# Tuning a helical minibinder against a DUF7344 domain-containing protein

The starting design is a 92-residue minibinder that lays its second and third helices against a DUF7344 domain-containing protein. The structures and binding changes described here are all computed, not measured.

Target sequence, possibly one domain of the protein: METLTLEAEFEPEAVDRILSALAHEHNRSVLNYFRNSSESRASLDDLADHVATEETSSGLESSEQVAVHLHHAGLPKIADAGILDYDPRTKTARNRDHPLLASSELLAVA

Starting binder: SKKVKKILKALKRILKKAKKIKKEIKEGKKKGDKEKLKEKEKEISKLLKELSKLHRQLRELEKETGGADEVINALFEFAIIVMFILVTILSN

The two are predicted to dock like this:
Amino acid sequence: METLTLEAEFEPEAVDRILSALAHEHNRSVLNYFRNSSESRASLDDLADHVATEETSSGLESSEQVAVHLHHAGLPKIADAGILDYDPRTKTARNRDHPLLASSELLAVA
Amino acid sequence: SKKVKKILKALKRILKKAKKIKKEIKEGKKKGDKEKLKEKEKEISKLLKELSKLHRQLRELEKETGGADEVINALFEFAIIVMFILVTILSN
């Protein structure tokens, strides 16, 4: 039963794009940011700062280097997968309550 | 089919590894072992790439069967569950 409510957002093509986007640790760090945030919106710079300072970070990348990668590759991939909205003109990412970003325990039970 | 059984076995193996990695990350965070955490993050990346390959194999099987095979559909659902575990493994 729970799988029927997930199928619309987890069509096979969408799952391929999700797996491609989230294979990179930067993008998993972005996912983690929104899962722990009460805000639905974040700037590129805020996300880059989070990624560069997260405890799993190598510490070898500056937030500026992370921002370049997120802007040109990471966030576009996450947005193409339907996980977040990303506006490259305003450099703003927005959470629209995608199941992967939700802190809902319903998905943990599934 | 033999392809279905191989995919199921591989998904189960990935799930076992994910559970072990989750325990190791929890221990590494308690001890502040940043090198361990970086190592496990790379392992998660590798497992997600393996899962992506298995998912593409499932899509090929879906095309061969016309999309109505209940066992293949159950494997898609299992792959989604494994994906959730891997991508949220760092969330407490």
């Amino acid at each position: 039963m729970e799988t029927l409510t997930l199928e619309a957002e987890f069509e096979p093509e969408a799952v391929d794009r999700i797996l491609s986007a989230l294979a990179h640790e930067h993008n998993r760090s972005v996912l983690n940011y929104f899962r722990n945030s009460s805000e639905s919106r974040a700037s590129l710079d805020d996300l880059a700062d989070h990624v560069a300072t997260e405890e799993t970070s190598s510490g070898l990348e500056s937030s500026e280097q992370v921002a370049v990668h997120l802007h040109h590759a990471g966030l576009p991939k996450i947005a193409d997968a339907g996980i977040l909205d990303y506006d490259p003109r305003t450099k703003t990412a927005r959470n629209r309550d995608h199941p992967l970003l939700a802190s809902s325990e319903l998905l943990a039970v599934a | 089919s033999k392809k279905v059984k191989k995919i199921l076995k591989a998904l189960k193996r990935i799930l076992k590894k994910a559970k072990k990695i989750k325990k190791e990350i929890k221990e590494g965070k308690k001890k502040g072992d940043k090198e361990k955490l970086k190592e496990k993050e790379k392992e998660i990346s590798k497992l997600l790439k393996e899962l992506s390959k298995l998912h593409r194999q499932l899509r090929e099987l879906e095309k061969e069967t016309g999309g109505a095979d209940e066992v293949i559909n159950a494997l898609f659902e299992f792959a989604i569950i494994v994906m959730f575990i891997l991508v949220t493994i760092l969330s407490n």

Binder helices 2 and 3 cover a hydrophobic patch that includes the target's Phe10, Val15, Leu19 and Leu22. Around it, binder Glu41 forms a salt bridge with target Arg28, and binder Arg59 with target Asp16. The beginning of helix 2 meets a target loop running from Glu55 to Ser58. Each variant is made from the best design so far and compared with it.

## The hydrophobic patch and the target loop

For binding to the target, V87Y is predicted to be strongly detrimental. Binder Val87, on helix 3, nestles against target Leu22 and Leu31, whereas the tyrosine variant has no reliable placement on the target. A large ring with a polar hydroxyl probably does not fit this space, and valine stays.

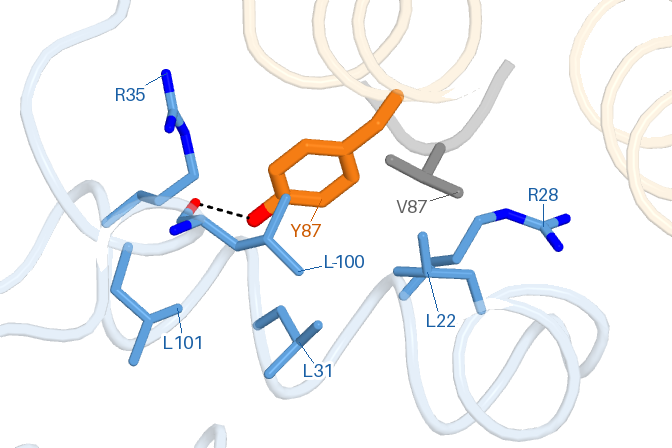
V87Y, with the old side chain in gray, the new one in orange, and target residues including Leu22 and Leu31 in blue. The close-ups each come from a single predicted structure, whose polar contacts are dashed; some don't hold up in repeat predictions, and the text doesn't count them.

K38R is expected to leave the binder holding the target more tightly. On binder helix 2, Lys38 lies against target Ser57 and Ser58 and hydrogen bonds to the Ser58 backbone. Arginine still touches Ser58 but bonds to the Ser57 backbone instead. Its broader tip may fit the loop better, and the replacement is carried forward.

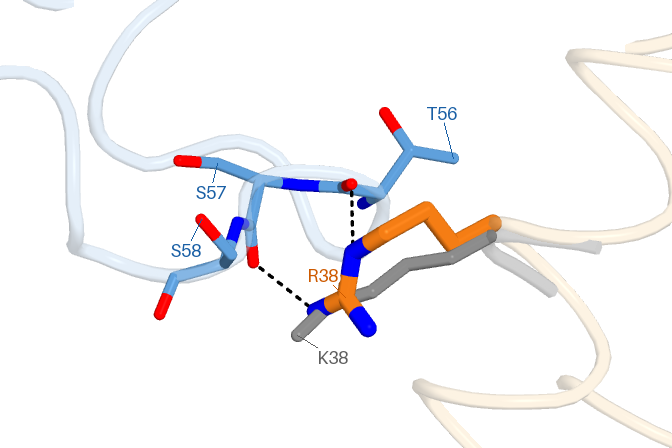
K38R beside target Thr56, Ser57 and Ser58.

Applied to this binder, K29R is predicted to be beneficial. Binder Lys29, on helix 1, only grazes target Glu55, while arginine rests against it and forms a salt bridge, plausibly thanks to its longer reach. Binder Arg38 also picks up contact with target Thr56. The best design so far now carries both arginines.

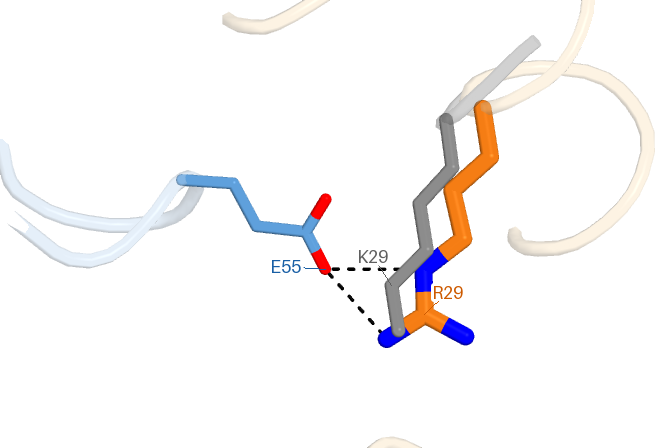
K29R beside target Glu55.

## The central face and its rim

In the prediction, E62D is neutral for binding. Binder Glu62, on helix 2, just brushes target Pro12, and the shorter aspartate makes no consistent contact. There seems to be little to gain or lose here, so glutamate stays.

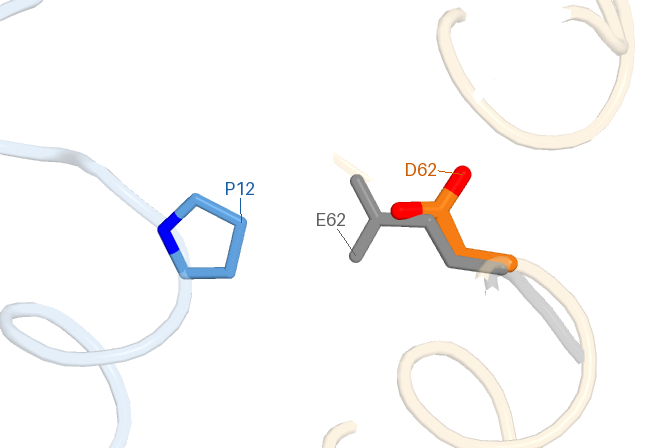
E62D near target Pro12.

S52R is expected to leave the binder attached much less tightly. Binder Ser52, on helix 2, sits against target Leu19, and with arginine the complex cannot be modelled with confidence. A long, charged side chain may be hard to accommodate over that hydrophobic surface. The variant is dropped.

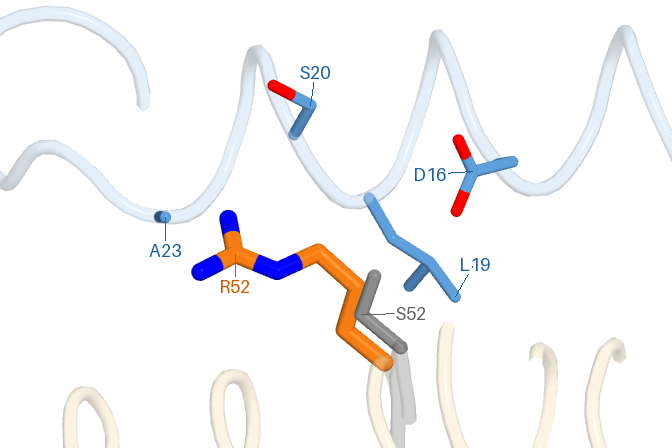
S52R with target Asp16, Leu19, Ser20 and Ala23.

V87L is predicted to be detrimental to binding. Leucine at this helix 3 site keeps target Leu22, trades target Leu31 for Arg28 and Leu100, and makes a backbone hydrogen bond to target Arg35. Elsewhere, binder Arg29 loses its packing against target Glu55. Taken with the tyrosine result, this suggests that extra bulk at binder position 87 disturbs the fit, so valine is retained.

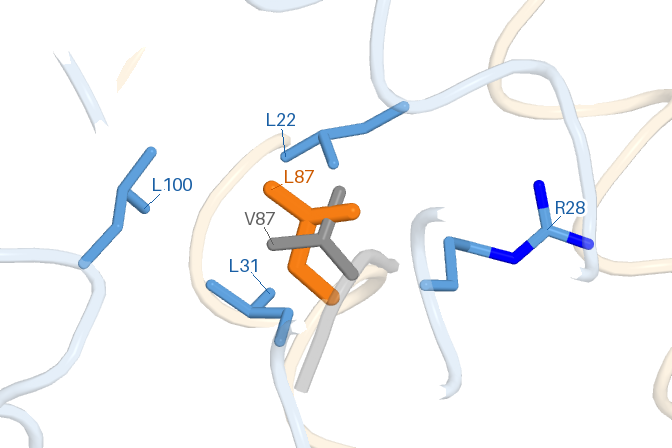
V87L among target Leu22, Arg28, Leu31 and Leu100.

For modelled binding, L51I is highly detrimental. Binder Leu51, on helix 2, presses against target Leu19, but the isoleucine variant finds no convincing pose. The two side chains have the same volume, so shape is the likely problem: isoleucine branches closer to the backbone. Leucine stays.

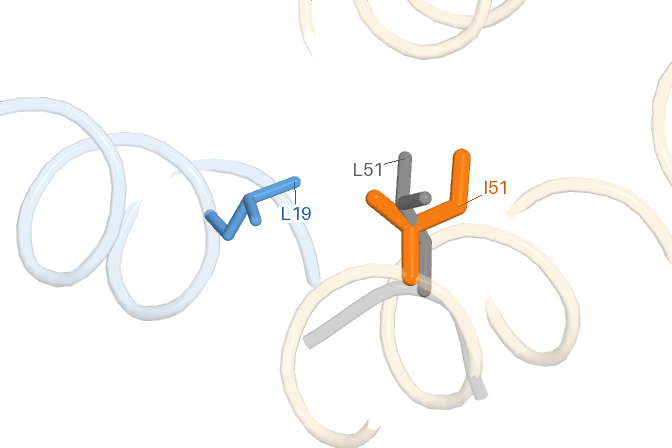
L51I laid onto the earlier design's pose, beside target Leu19.

F84A leaves the binder with much weaker predicted binding. Binder Phe84, on helix 3, reaches target Phe10, Pro99 and Leu100, and with alanine the binder's placement becomes uncertain. Removing the ring probably leaves a hydrophobic gap that a methyl group cannot fill. Phenylalanine is kept.

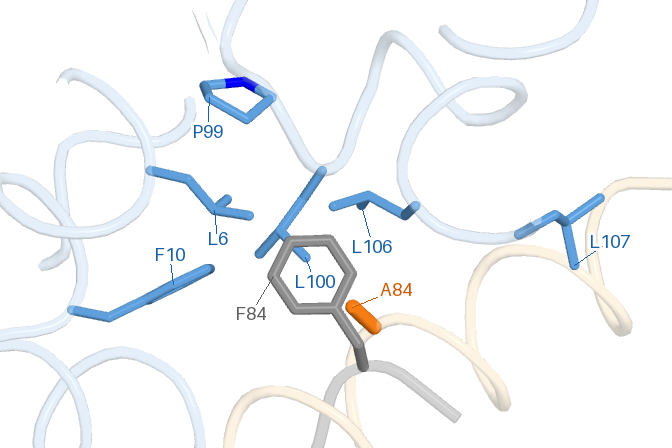
F84A with target residues including Phe10, Pro99 and Leu100.

In this binder, I44Y is predicted to be very damaging to binding. Binder Ile44, on helix 2, lies against target Arg28, and the tyrosine variant yields no dependable complex. That arginine is also held by binder Glu41, Ser45 and Leu48, so a bulky ring might crowd the whole arrangement. The replacement is discarded.

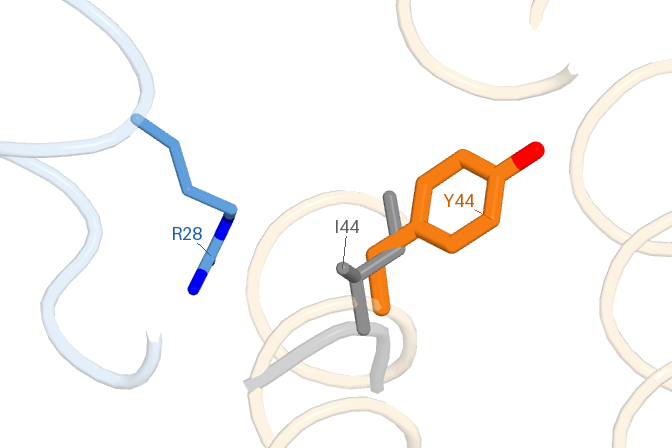
I44Y laid onto the earlier design's pose, beside target Arg28.

## The loop and the target's N-terminal stretch

For binding to the target, R38M is computed to be neutral. Methionine lies along target Thr56, Ser57 and Ser58 just as binder Arg38 does, but lacks the hydrogen bond to the Ser57 backbone. This suggests that fit against the loop matters more than charge or that bond, although the contacts do not fully explain why lysine fares worse. Arginine stays.

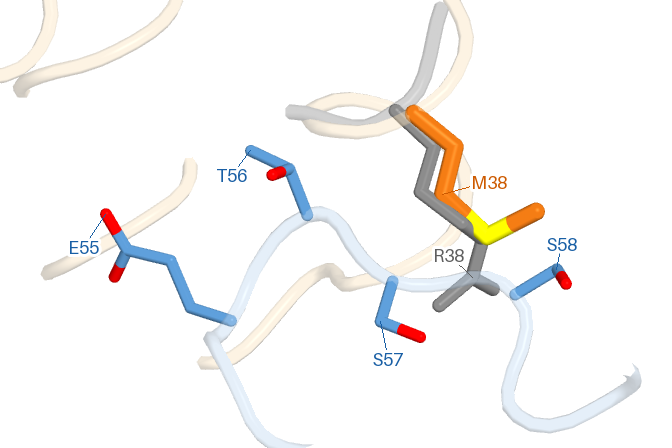
R38M along the target loop from Glu55 to Ser58.

I80Y is expected to leave the binder holding on about as tightly. On helix 3, both side chains touch target Phe10 and Val15. Binder Lys49 gains contact with target Ala23, and binder Ile81 and Ile85 with target Leu106. Meanwhile, binder Arg59, Phe76 and Met83 lose packing against target Asp16, Pro12 and Ile18, respectively. The gains and losses may cancel, and isoleucine is retained.

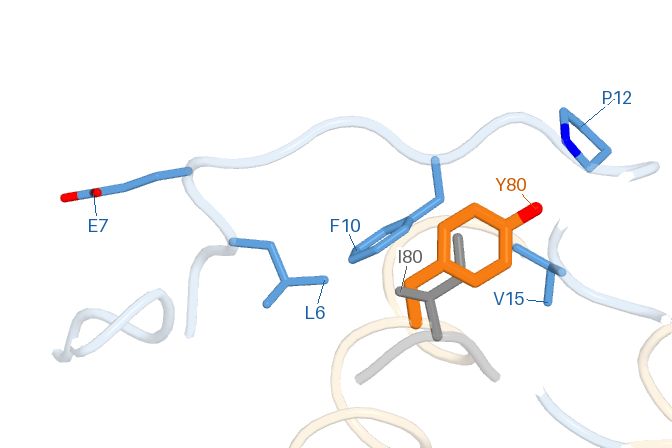
I80Y with target residues including Phe10, Pro12 and Val15.

Applied here, E77K is predicted to be neutral for binding. Binder Glu77, on helix 3, sits near the like-charged target Glu7, while lysine finds no lasting partner. Binder Arg38 also loses packing against target Ser57, and binder Leu90 against target Thr56. Any relief from repulsion seems small or offset, so glutamate remains.

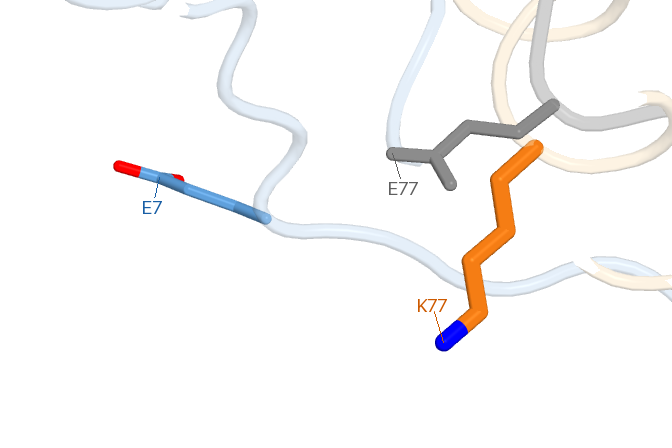
E77K near target Glu7.

## Along binder helix 2

For predicted binding, R56L is neutral. Binder Arg56 only skims target Asp16, and leucine does the same. Neither appears to contribute much in this setting, and arginine stays.

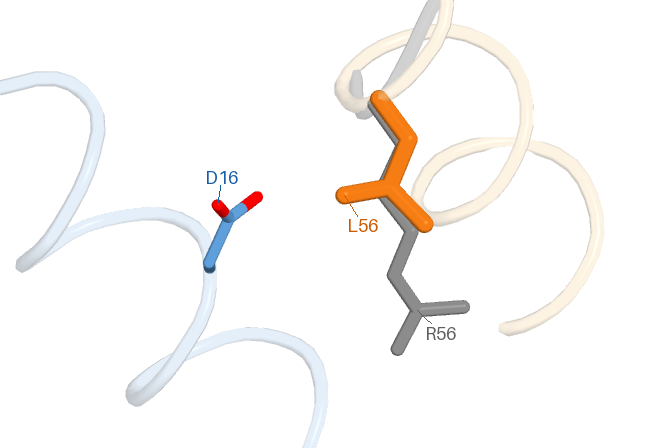
R56L near target Asp16.

S52L is expected to tighten binding. Where binder Ser52 touches target Leu19, leucine covers both Leu19 and Asp16. Its neighbours adjust too: binder His55 moves its hydrogen bond from target Asp16 to the target Pro12 backbone and now rests against Asp16. Binder Arg56 gains a salt bridge to that aspartate, while binder Arg59 stops packing on it but keeps its own salt bridge.

Set beside S52R, this suggests that the site has room for more than serine, provided the addition is moderate and nonpolar. The variant becomes the best design so far.

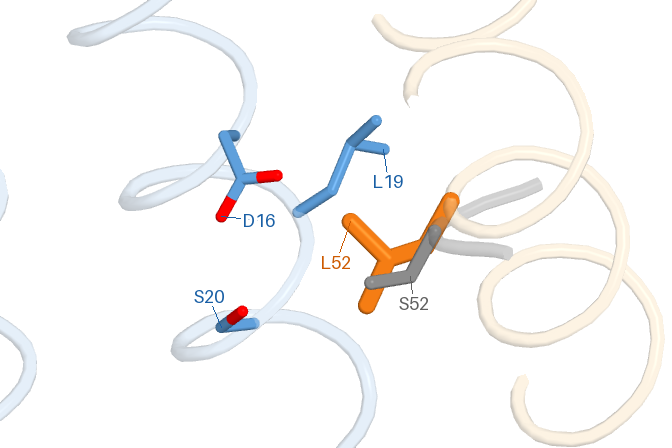
S52L with target Asp16, Leu19 and Ser20.

Applied to this binder, R59Y is predicted to be severely detrimental. Binder Arg59 leans on target Pro12 and pairs with target Asp16, and no trustworthy binding pose emerges with tyrosine. Loss of the charge pair is a likely cause, though the rigid ring may also fit poorly. Arginine is kept.

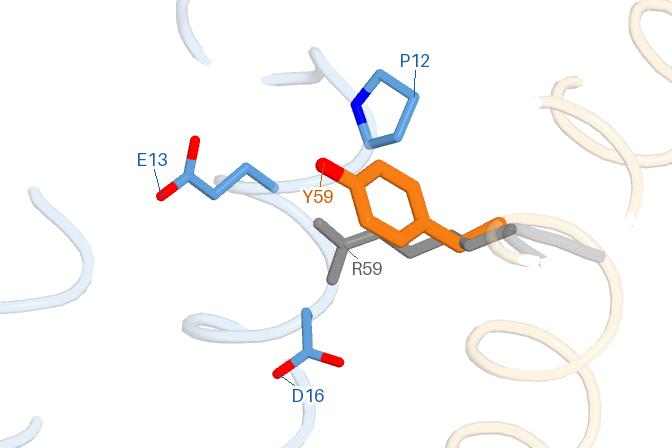
R59Y laid onto the earlier design's pose, with target Pro12, Glu13 and Asp16.

For modelled binding, L37R is detrimental. Arginine lies against target Glu55, as binder Leu37 does, but forms no salt bridge with it. Binder Arg29 loses its own bridge to that glutamate, and binder Glu41 loses contact with target Glu25 and Thr56. A second positive charge may disturb the existing pair, so leucine stays.

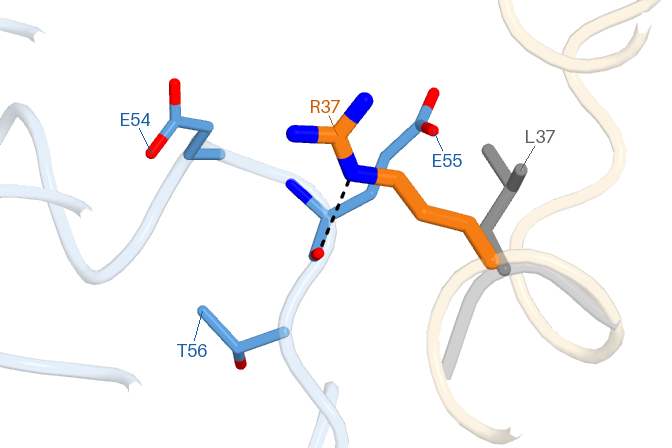
L37R beside target Glu54, Glu55 and Thr56.

## The whole interface

The best design overall carries K29R, K38R and S52L. It is predicted to bind far better than the starting design, with a confidently modelled interface.

Final binder: SKKVKKILKALKRILKKAKKIKKEIKEGRKKGDKEKLREKEKEISKLLKELLKLHRQLRELEKETGGADEVINALFEFAIIVMFILVTILSN

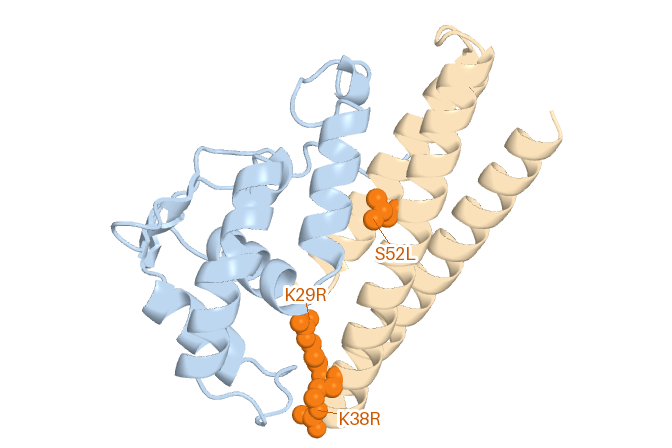
The final complex, with the target in pale blue, the binder in pale orange, and the side chains changed by K29R, K38R and S52L as orange spheres.

The predictions favor a closely fitted hydrophobic centre. That means leucines at binder positions 51 and 52 over target Leu19, a large nonpolar side chain such as phenylalanine at binder 84, and a compact valine at binder 87 against target Leu22 and Leu31. Beside target Arg28, binder position 44 does better with isoleucine than with tyrosine.

Around that centre, they favor arginines that reach the target's acidic residues: binder Arg29 for Glu55 and binder Arg59 for Asp16. Binder position 38 suits arginine or methionine lying along the target loop. Binder positions 56, 62, 77 and 80 tolerate the replacements tried, although position 56 is tested before its salt bridge appears.

On the binder, the changes to avoid are extra bulk at 87, a large ring at 44, branching near the backbone at 51, a small residue at 84, arginine at 37 or 52, and trading the charge at 59 for an aromatic ring.